This is a study of an antibody Fv, a heavy and a light variable domain, aimed at an ACT domain-containing protein from Spirosomataceae. Every structure and every outcome below is computed, not measured, so each statement about binding is a prediction. Residues are numbered sequentially along each chain shown.

The target sequence is: MYEQPQPDLPTLPSWQTVFQITGFDRLNFVGDVTNAIPQDEHCRILNLSFEADGVRAFGHLTVQTNDQQHFLLITRRLQSVKGLVSITQIN

The starting design is: VH: QVQLQQSGAELVRPGTSVKVSCKASGYSSTSSPIQWIKQRPGQGLEWIGVIDMDSGVTDYNANFKGKATLTADKSSSIVYMQLSSLTSDDSAVYFCARGIMTPNTAKYYWGQGTTLTVSS VL: DVVMTQTPLSLPVSLGDQASISCSSSQSLLHTNGNNMLHWYLQKPGQSPKLLIYKASTRASGVPDRFSGSGSGTYFTLKISRVEAEDLGVYFCSQQLQLPLTFGGGTKLEIK

This is the structural model for those sequences.
Amino acid sequence: MYEQPQPDLPTLPSWQTVFQITGFDRLNFVGDVTNAIPQDEHCRILNLSFEADGVRAFGHLTVQTNDQQHFLLITRRLQSVKGLVSITQIN
Amino acid sequence: QVQLQQSGAELVRPGTSVKVSCKASGYSSTSSPIQWIKQRPGQGLEWIGVIDMDSGVTDYNANFKGKATLTADKSSSIVYMQLSSLTSDDSAVYFCARGIMTPNTAKYYWGQGTTLTVSS
Amino acid sequence: DVVMTQTPLSLPVSLGDQASISCSSSQSLLHTNGNNMLHWYLQKPGQSPKLLIYKASTRASGVPDRFSGSGSGTYFTLKISRVEAEDLGVYFCSQQLQLPLTFGGGTKLEIK
């Protein structure tokens, strides 16, 4: 059983980003959102929470990045997810 | 010590392709993705694109889509930039760059540059 | 794209003078985390650029304290309190708030 990690991070609030995301409720929308985040030590998903109502999918994605350039790459990839309606950084 | 060592100068004919390499020594998990920057003589700096060596993810300046292709060989710590359909406008010095940019630190390293001359 | 405008294009000085270079952006560079994502580089003749100042005002490692950066939002200034011969070259500002990364046109610091 894989659990989502909650690591102790000594000084991360400036590189921890919470996105509010809305998209169309379609097959693999949330999967495509998670696939936009590279799975390496430079970028981590800290939290993912999505709901769907049959028309829209909406929720929050929290990511940790090591630097601004990885953050910019992730943001560009998230903006390109098919079915995306809006994405807003809320922190 | 972090170093970016680029391949040597290239003299090529129009309409051909060229592949420039950038070897990243001292790479660590805190290193940023590798950027590529163009500088024509007497002109400013132009961002070409970026590649994350670990994931292979890329992004390009729209002006260089179709012109530049970035790839990486993670096992050798080398990134490549291929420029296609070369014209005289492609004659420039090309830099690779990377850094460590956290909230409290920033170090940014540029390769020595690769001069490309496209001559008929 | 964020347009970066840098002035002056050329800045002739005598050694020991104070120098001031300005950079403006077509939109705010203030990130929601409170950082201004503006950086300054120096490119000496025949060399690659080197980072001087990041996040508008923080000196990079090994950069002398005669270099200082200030500003926020859309307007930024780099100052050199006492110009030395090793400071000559072309200075660039750059923004790292969004892709594509963009640069100012450069300021050549030279001896009059």

How does the starting design sit on the target? The model gives no placement reliable enough to read, so at first we know only which loop each residue belongs to, not what it touches. Each step edits the best design so far and is compared with it. Try to answer each question before reading on.

Step 1 edits two heavy-chain positions: Pro33Asn in the first loop (CDR-H1) and Pro103Lys in the third (CDR-H3). Neither proline has a contact we can trust. What does swapping two rigid, nonpolar residues for a polar one and a positively charged one do?

Prediction: the edited design is predicted to bind worse, so the starting design stays. The new residues have no reliable contacts either. Perhaps these loops favor nonpolar surface, but the two edits come together and neither can be blamed alone.

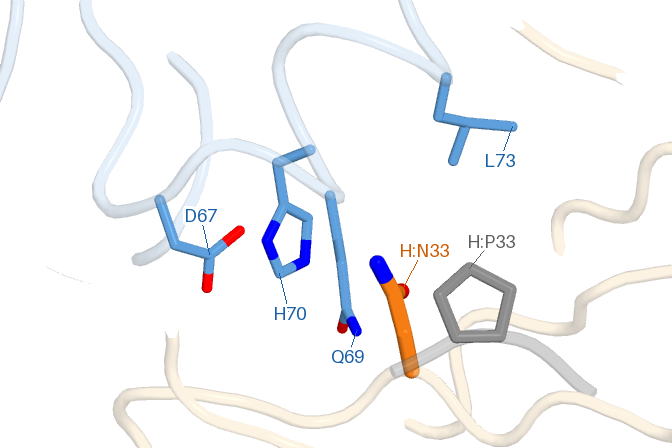
Close-up of heavy Pro33Asn, with the old side chain gray, the new one orange and the target's Asp67, Gln69, His70 and Leu73 blue. These views use one predicted model apiece and draw its polar contacts as dashes; some don't hold up in repeat predictions, and the text doesn't count them.

Step 2 stays in CDR-H3 of the heavy chain, with Met101Lys and Pro103Lys. Again the old residues have no dependable contacts. Can two added positive charges find partners on the target?

Prediction: this version is predicted to bind worse and is dropped. No trustworthy contact appears for either lysine. One possible reason is that the loop gives up two nonpolar side chains for charges with no clear partner.

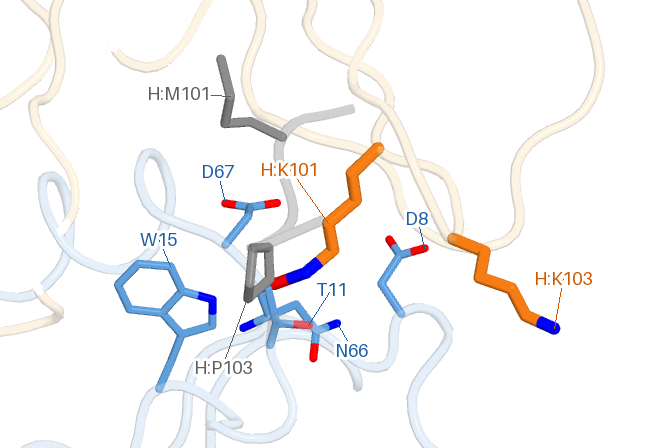
Close-up of heavy Met101Lys and Pro103Lys, the old binder laid onto the new pose, with the target's Asp8, Thr11, Trp15, Asn66 and Asp67.

Step 3 spreads out: heavy Val50Tyr and Thr58Ser, both in the second loop (CDR-H2), and light Leu97Arg in the third light loop (CDR-L3). None of the old residues has a readable contact. Does this mix of a larger ring, a small trim and a new charge pay off?

Prediction: worse binding is what the model expects, and the best design so far is unchanged. With no reliable placement before or after, the contacts cannot say which of the three edits matters.

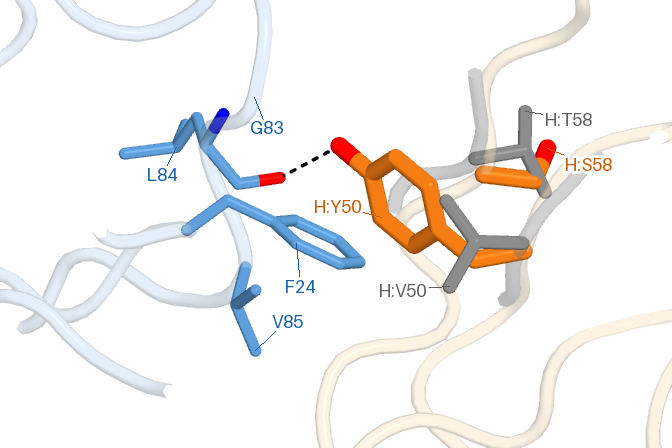
Close-up of heavy Val50Tyr and Thr58Ser, the old binder laid onto the new pose, with the target's Phe24, Gly83, Leu84 and Val85.

Step 4 makes heavy Gln35Ile in CDR-H1 and heavy Ser55Gly in CDR-H2. The glutamine and serine are both polar, and neither has a known contact. Is it useful to make these positions less polar?

Prediction: the pair is predicted to bind worse, and the starting design is kept. The new contacts are unreadable. Isoleucine's side chain cannot hydrogen-bond as glutamine's can, which may count against it, though Ser55Gly could also contribute.

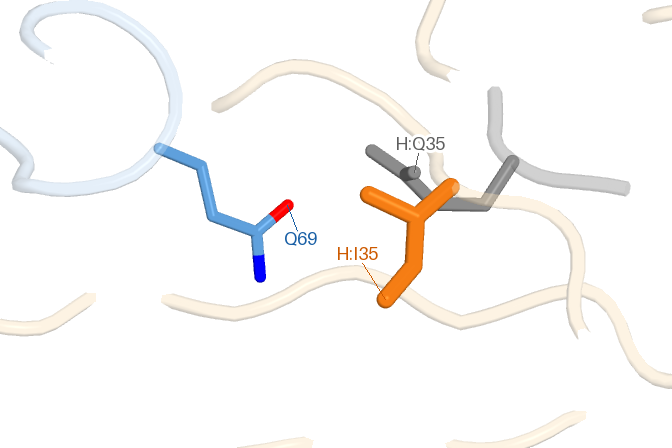
Close-up of heavy Gln35Ile, with the target's Gln69.

Step 5 pairs heavy Ser32Asp in CDR-H1 with heavy Tyr108Gln near the end of CDR-H3. What the serine and tyrosine touch is unknown. Would a negative charge in the first loop, and the loss of a ring in the third, suit this target?

Prediction: once more the change is predicted to bind worse, and it is not carried forward. No dependable contacts form, so the model offers no structural explanation.

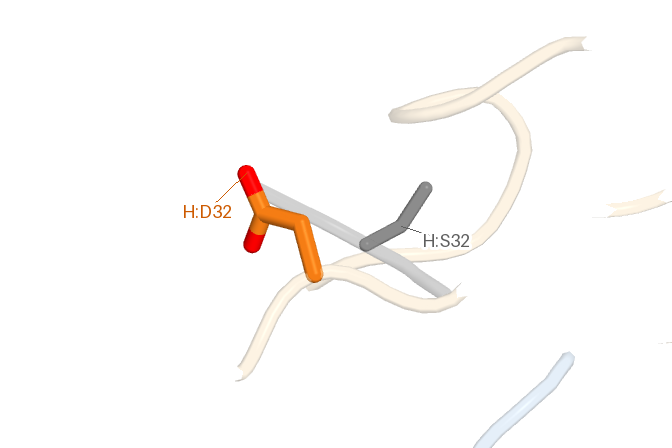
Close-up of heavy Ser32Asp, the old binder laid onto the new pose, with no target residue close enough to be drawn.

Step 6 makes three edits: heavy Ile100Met in CDR-H3, light Thr32Phe in the first light loop (CDR-L1) and light Gln96Asn in CDR-L3. None of the old residues has a contact we can trust. What might a longer flexible side chain, an aromatic ring and a shorter amide do together?

Prediction: this trio is predicted to bind better and becomes the best design so far. The model now settles on a readable placement. Light Phe32 packs against the target's Trp15, Thr17, Gln89 and Asn91, the backbone of light Asn96 hydrogen-bonds to Gln68, and heavy Met100 only brushes Leu12, His42 and Asp67. The broad nonpolar ring beside Trp15 is a plausible contributor, but the three edits are not separated.

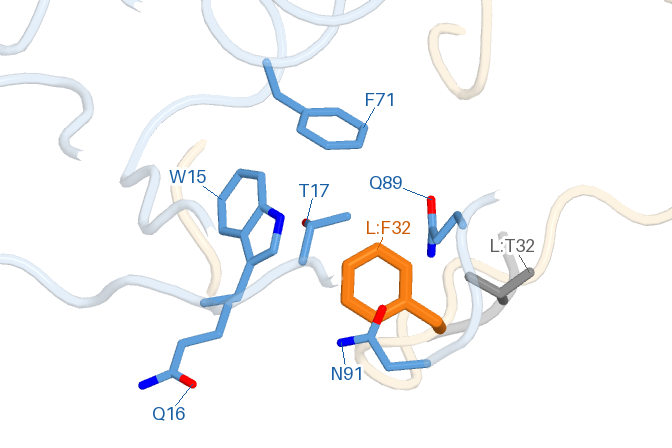
Close-up of light Thr32Phe, with the target's Trp15, Gln16, Thr17, Phe71, Gln89 and Asn91.

Step 7 edits that new ring, with light Phe32Tyr, and adds heavy Tyr108Thr. Phe32 packs on Trp15, Thr17, Gln89 and Asn91; heavy Tyr108 has no lasting contact with the target. Can the light-chain position accept a ring that carries a hydroxyl?

Prediction: the double edit is predicted to bind far worse, so Phe32 and Tyr108 both stay. The reliable placement is gone. The added polar hydroxyl may fit poorly where phenylalanine packs, but Tyr108Thr is a second possible cause.

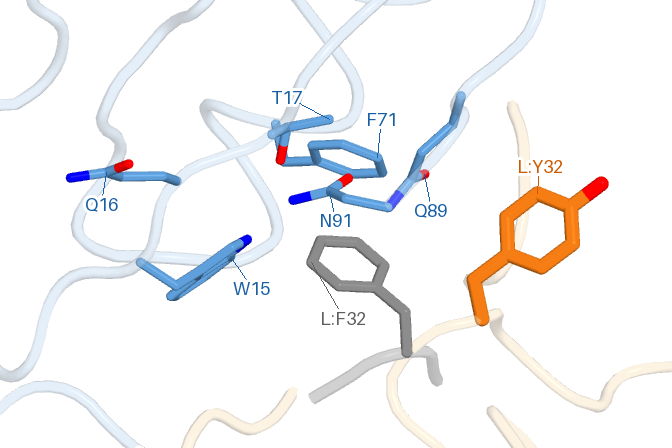
Close-up of light Phe32Tyr, with the target's Trp15, Gln16, Thr17, Phe71, Gln89 and Asn91.

Step 8 tries light Phe32Leu with heavy Pro103Arg. The phenylalanine has the contacts just described, and heavy Pro103 packs on the target's Pro13 and Trp15. Is a nonpolar side chain without a ring enough at light 32, with a positive charge at heavy 103?

Prediction: far worse binding is predicted, and the edits are discarded. Neither new residue has a contact that can be trusted. Leucine keeps the nonpolar character but loses the flat aromatic surface, which may be part of the cost; the arginine may be another.

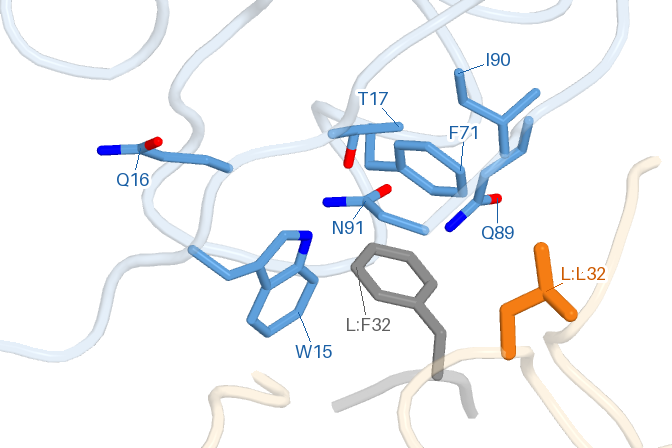
Close-up of light Phe32Leu, with the target's Trp15, Gln16, Thr17, Phe71, Gln89, Ile90 and Asn91.

Step 9 combines heavy Ser31Asn in CDR-H1, heavy Met101Tyr in CDR-H3 and light Met37Gly in CDR-L1. Ser31 lightly touches His42 and His70. Met101 hydrogen-bonds through its backbone to Asp67 and to the backbone of Gln68. Light Met37 packs on Gln68. What follows when all three change?

Prediction: the result is predicted to bind far worse, leaving the best design so far in place. No reliable contacts remain to compare. Glycine has no side chain with which to replace the methionine's packing, a likely loss, though the other edits may matter as much.

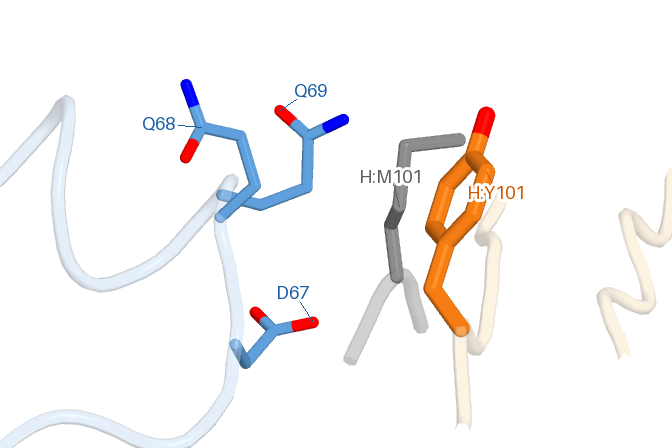
Close-up of heavy Met101Tyr, the variant laid onto the earlier design's pose, with the target's Asp67, Gln68 and Gln69.

Step 10 changes heavy Met101Arg and Thr102Ala in CDR-H3, plus light Leu101Phe in CDR-L3. Met101 makes the backbone hydrogen bonds to Asp67 and Gln68, Thr102 grazes Pro13 and Asn66, and light Leu101 grazes Gln69 and Leu72. Could an arginine near Asp67 gain from the opposite charge?

Prediction: no such gain is seen; the design is predicted to bind far worse and is set aside. The modelled placement is not reliable, so whether the arginine ever meets Asp67 is unknown, and the contacts do not single out a cause.

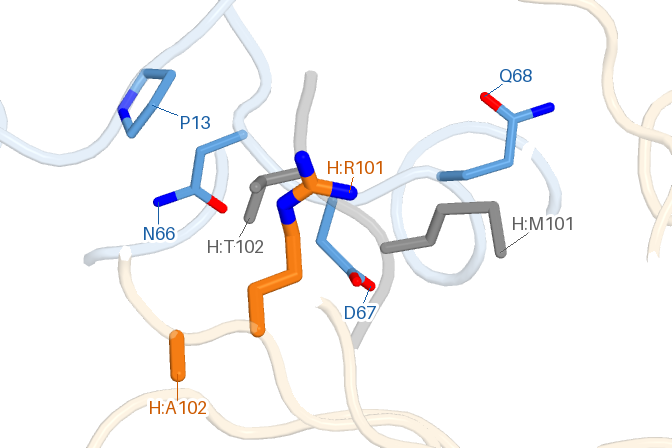
Close-up of heavy Met101Arg and Thr102Ala, the variant laid onto the earlier design's pose, with the target's Pro13, Asn66, Asp67 and Gln68.

Step 11 makes heavy Ser31His and light Leu99Phe. Ser31 has only slight contact with His42 and His70. Light Leu99, in CDR-L3, packs on Leu72 and Arg76, and its backbone hydrogen-bonds to Arg76. Does a larger nonpolar side chain improve on leucine here?

Prediction: the pair is predicted to bind far worse, and both original residues stay. The new contacts cannot be read. Phenylalanine's greater bulk may not fit where leucine already packs, but the histidine edit is not ruled out.

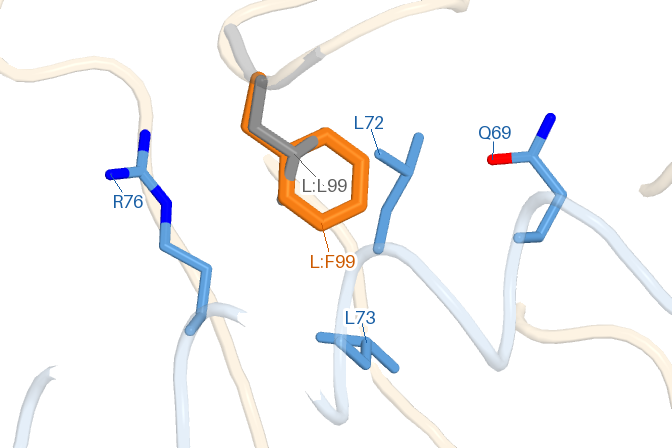
Close-up of light Leu99Phe, the variant laid onto the earlier design's pose, with the target's Gln69, Leu72, Leu73 and Arg76.

Step 12 returns to light Phe32Tyr, now with light Pro100Ile in CDR-L3. Phe32 packs on Trp15, Thr17, Gln89 and Asn91, while Pro100 makes only slight contact with Arg76. Does tyrosine fare differently with a new partner?

Prediction: again the model expects far worse binding, and the best design so far stands. No dependable contacts survive. Tyrosine has now done badly beside two different companions, which hints that its extra hydroxyl is unwelcome without proving it.

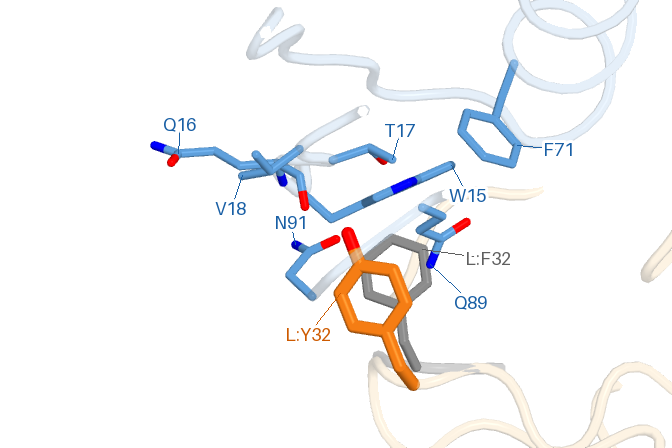
Close-up of light Phe32Tyr, the variant laid onto the earlier design's pose, with the target's Trp15, Gln16, Thr17, Val18, Phe71, Gln89 and Asn91.

Step 13 makes three edits in heavy CDR-H3: Gly99Arg, Pro103Val and Tyr108Trp. Gly99 lightly touches Asp67, Pro103 packs on Pro13 and Trp15, and Tyr108 has no steady contact. Can the loop absorb all three?

Prediction: it is predicted to bind far worse, and nothing is carried forward. The placement is unreliable. Gly99Arg puts a large charged side chain where there was none, a possible source of crowding, but the edits are not isolated.

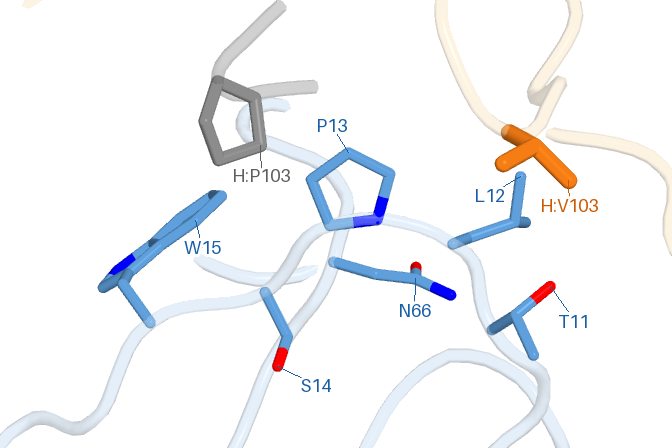
Close-up of heavy Pro103Val, the variant laid onto the earlier design's pose, with the target's Thr11, Leu12, Pro13, Ser14, Trp15 and Asn66.

Step 14 combines heavy Gly99Asn, light Phe32Ala and light Pro100Ala. Gly99 grazes Asp67, light Pro100 grazes Arg76, and Phe32 has its packing on Trp15, Thr17, Gln89 and Asn91. What happens when the ring is cut back to a single methyl group?

Prediction: the trio is predicted to bind far worse and is rejected. None of the new residues has a trustworthy contact. Alanine is too small to replace the ring's packing, a likely part of the loss, though two other edits accompany it.

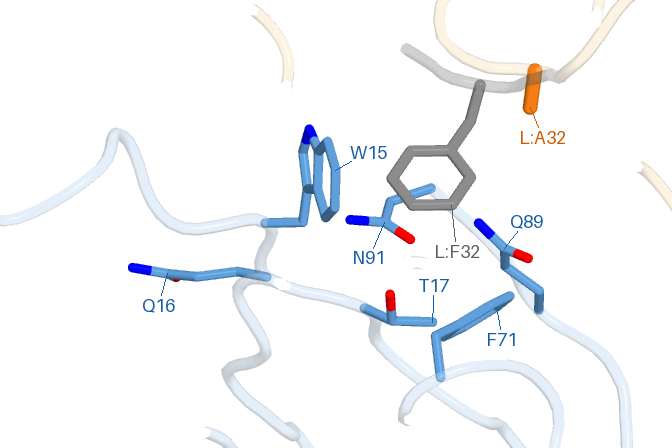
Close-up of light Phe32Ala, with the target's Trp15, Gln16, Thr17, Phe71, Gln89 and Asn91.

Step 15 pairs heavy Pro103Asp with light Pro100Trp. Heavy Pro103 packs on Pro13 and Trp15; light Pro100 barely reaches Arg76. Does a negative charge at heavy 103 upset the interface?

Prediction: the edited design is predicted to bind about as well as before, so the best design so far is not replaced. Asp103 still packs on Pro13 but no longer on Trp15, and light Trp100 finds no steady contact. Elsewhere, heavy Asp52 gains a salt bridge with Arg77, while heavy Ser32 loses a hydrogen bond to Asp67. Such gains and losses may roughly cancel.

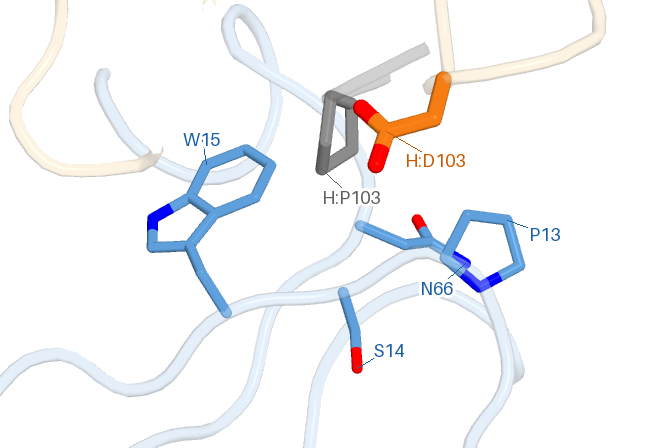
Close-up of heavy Pro103Asp, with the target's Pro13, Ser14, Trp15 and Asn66.

Step 16 makes heavy Pro33Leu in CDR-H1 and heavy Asn104Asp in CDR-H3. Pro33 packs on Gln69, His70 and Leu73, and Asn104 packs on Pro13. Does a more flexible nonpolar residue, together with a new negative charge, change much?

Prediction: the pair is predicted to bind better and becomes the best design so far. The edited positions look much as before: Leu33 packs on Gln69 and His70, and Asp104 on Pro13. Heavy Met100 now packs on His42 and Asp67, while Ser32 loses its hydrogen bond to Asp67. The added Met100 packing may help, but the contacts do not fully explain the gain.

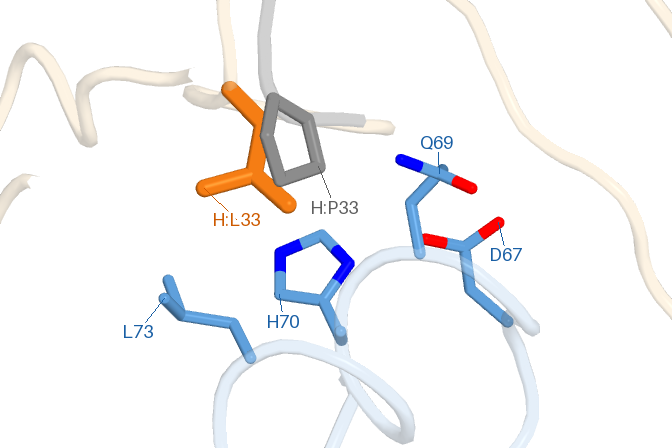
Close-up of heavy Pro33Leu, with the target's Asp67, Gln69, His70 and Leu73.

Step 17 makes heavy Ser32Arg in CDR-H1 and light His31Asp in CDR-L1. Ser32 only skims His70, whereas light His31 packs on Trp15 and hydrogen-bonds to Gln68. Is it worth disturbing the histidine to place a positive charge on the heavy chain?

Prediction: this design is predicted to bind far better and becomes the best design so far. Heavy Arg32 packs on the target's Asp40 and forms a salt bridge with it; light Asp31 has no steady contact. The attraction of opposite charges at Arg32 is the likeliest reason, although the two edits are never tested apart.

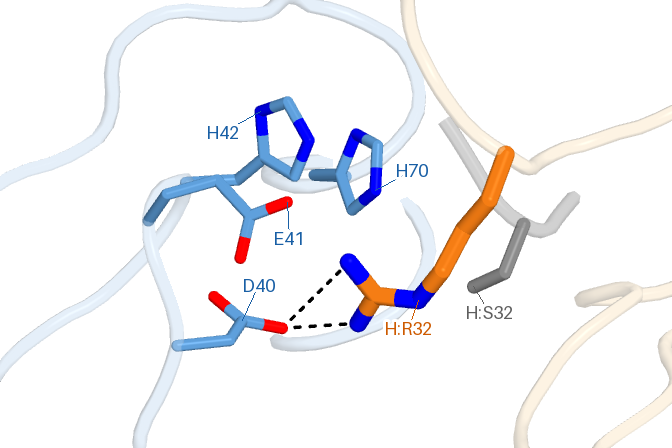
Close-up of heavy Ser32Arg, with the target's Asp40, Glu41, His42 and His70.

Step 18 makes heavy Leu33Gln and light Leu97Phe. Leu33 packs on Gln69, His70 and Leu73, and light Leu97 lightly touches Gln68 and Leu72. Can a polar side chain stand in for leucine at heavy 33?

Prediction: the design is predicted to bind far worse, and the edits are not kept. No reliable contacts remain. Glutamine is a poorer match for Leu73 than leucine is, a reasonable partial explanation, but the bulkier phenylalanine may also contribute.

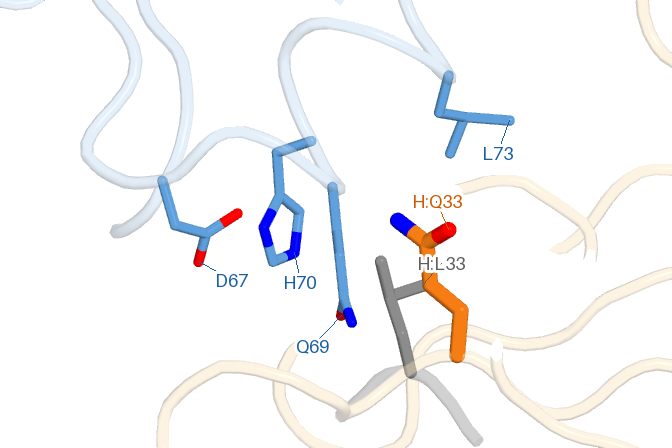
Close-up of heavy Leu33Gln, with the target's Asp67, Gln69, His70 and Leu73.

Which design comes out on top? It is the one from step 17, predicted to bind far better than the starting design and now with a placement the model supports with confidence.

The final design is: VH: QVQLQQSGAELVRPGTSVKVSCKASGYSSTSRLIQWIKQRPGQGLEWIGVIDMDSGVTDYNANFKGKATLTADKSSSIVYMQLSSLTSDDSAVYFCARGMMTPDTAKYYWGQGTTLTVSS VL: DVVMTQTPLSLPVSLGDQASISCSSSQSLLDFNGNNMLHWYLQKPGQSPKLLIYKASTRASGVPDRFSGSGSGTYFTLKISRVEAEDLGVYFCSQNLQLPLTFGGGTKLEIK

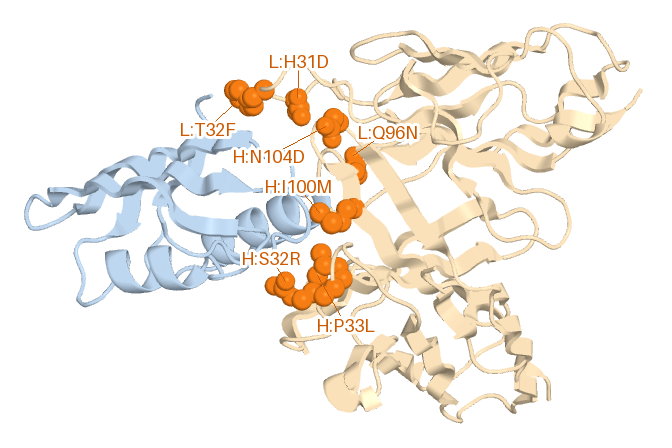
The whole final complex, target pale blue and binder pale orange, with the side chains that differ from the start as orange spheres.

What, then, does this target want from a binder? The predictions favor a binder that covers the helix residues from Gln68 to Arg76 and reaches the loops around Pro13, Asp40 and Asp67.

At heavy 32 they favor a positive charge, which can pair with Asp40; the aspartate tried there came out worse, alongside another edit. At heavy 33 they favor a nonpolar side chain, leucine above all, against Gln69, His70 and Leu73; asparagine and glutamine both accompanied losses. Heavy Gln35 hydrogen-bonds to Gln69 in the final model, and heavy Asp59, never edited, forms a salt bridge with Arg76, so both look worth keeping.

In CDR-H3, Met100 packs on Leu12, His42, Asn66 and Asp67. Met101 contributes through its backbone, yet lysine, tyrosine and arginine there all came with worse predictions. Pro103 packs on Pro13, Ser14 and Trp15; lysine, arginine and valine accompanied losses, while aspartate came out about even, so negative charge is not excluded.

On the light chain, position 32 favors phenylalanine: tyrosine, leucine and alanine all fared far worse, though always with companions. Met37 and Leu99 supply nonpolar packing, and the backbones of Asn96 and Leu99 hydrogen-bond to Gln68 and Arg76.

The predictions advise against polar side chains at heavy 33, against lysine or arginine at heavy 101 and 103, and against trimming or altering the ring at light 32. Because every step changed at least two residues, these are patterns to test one edit at a time, not settled rules.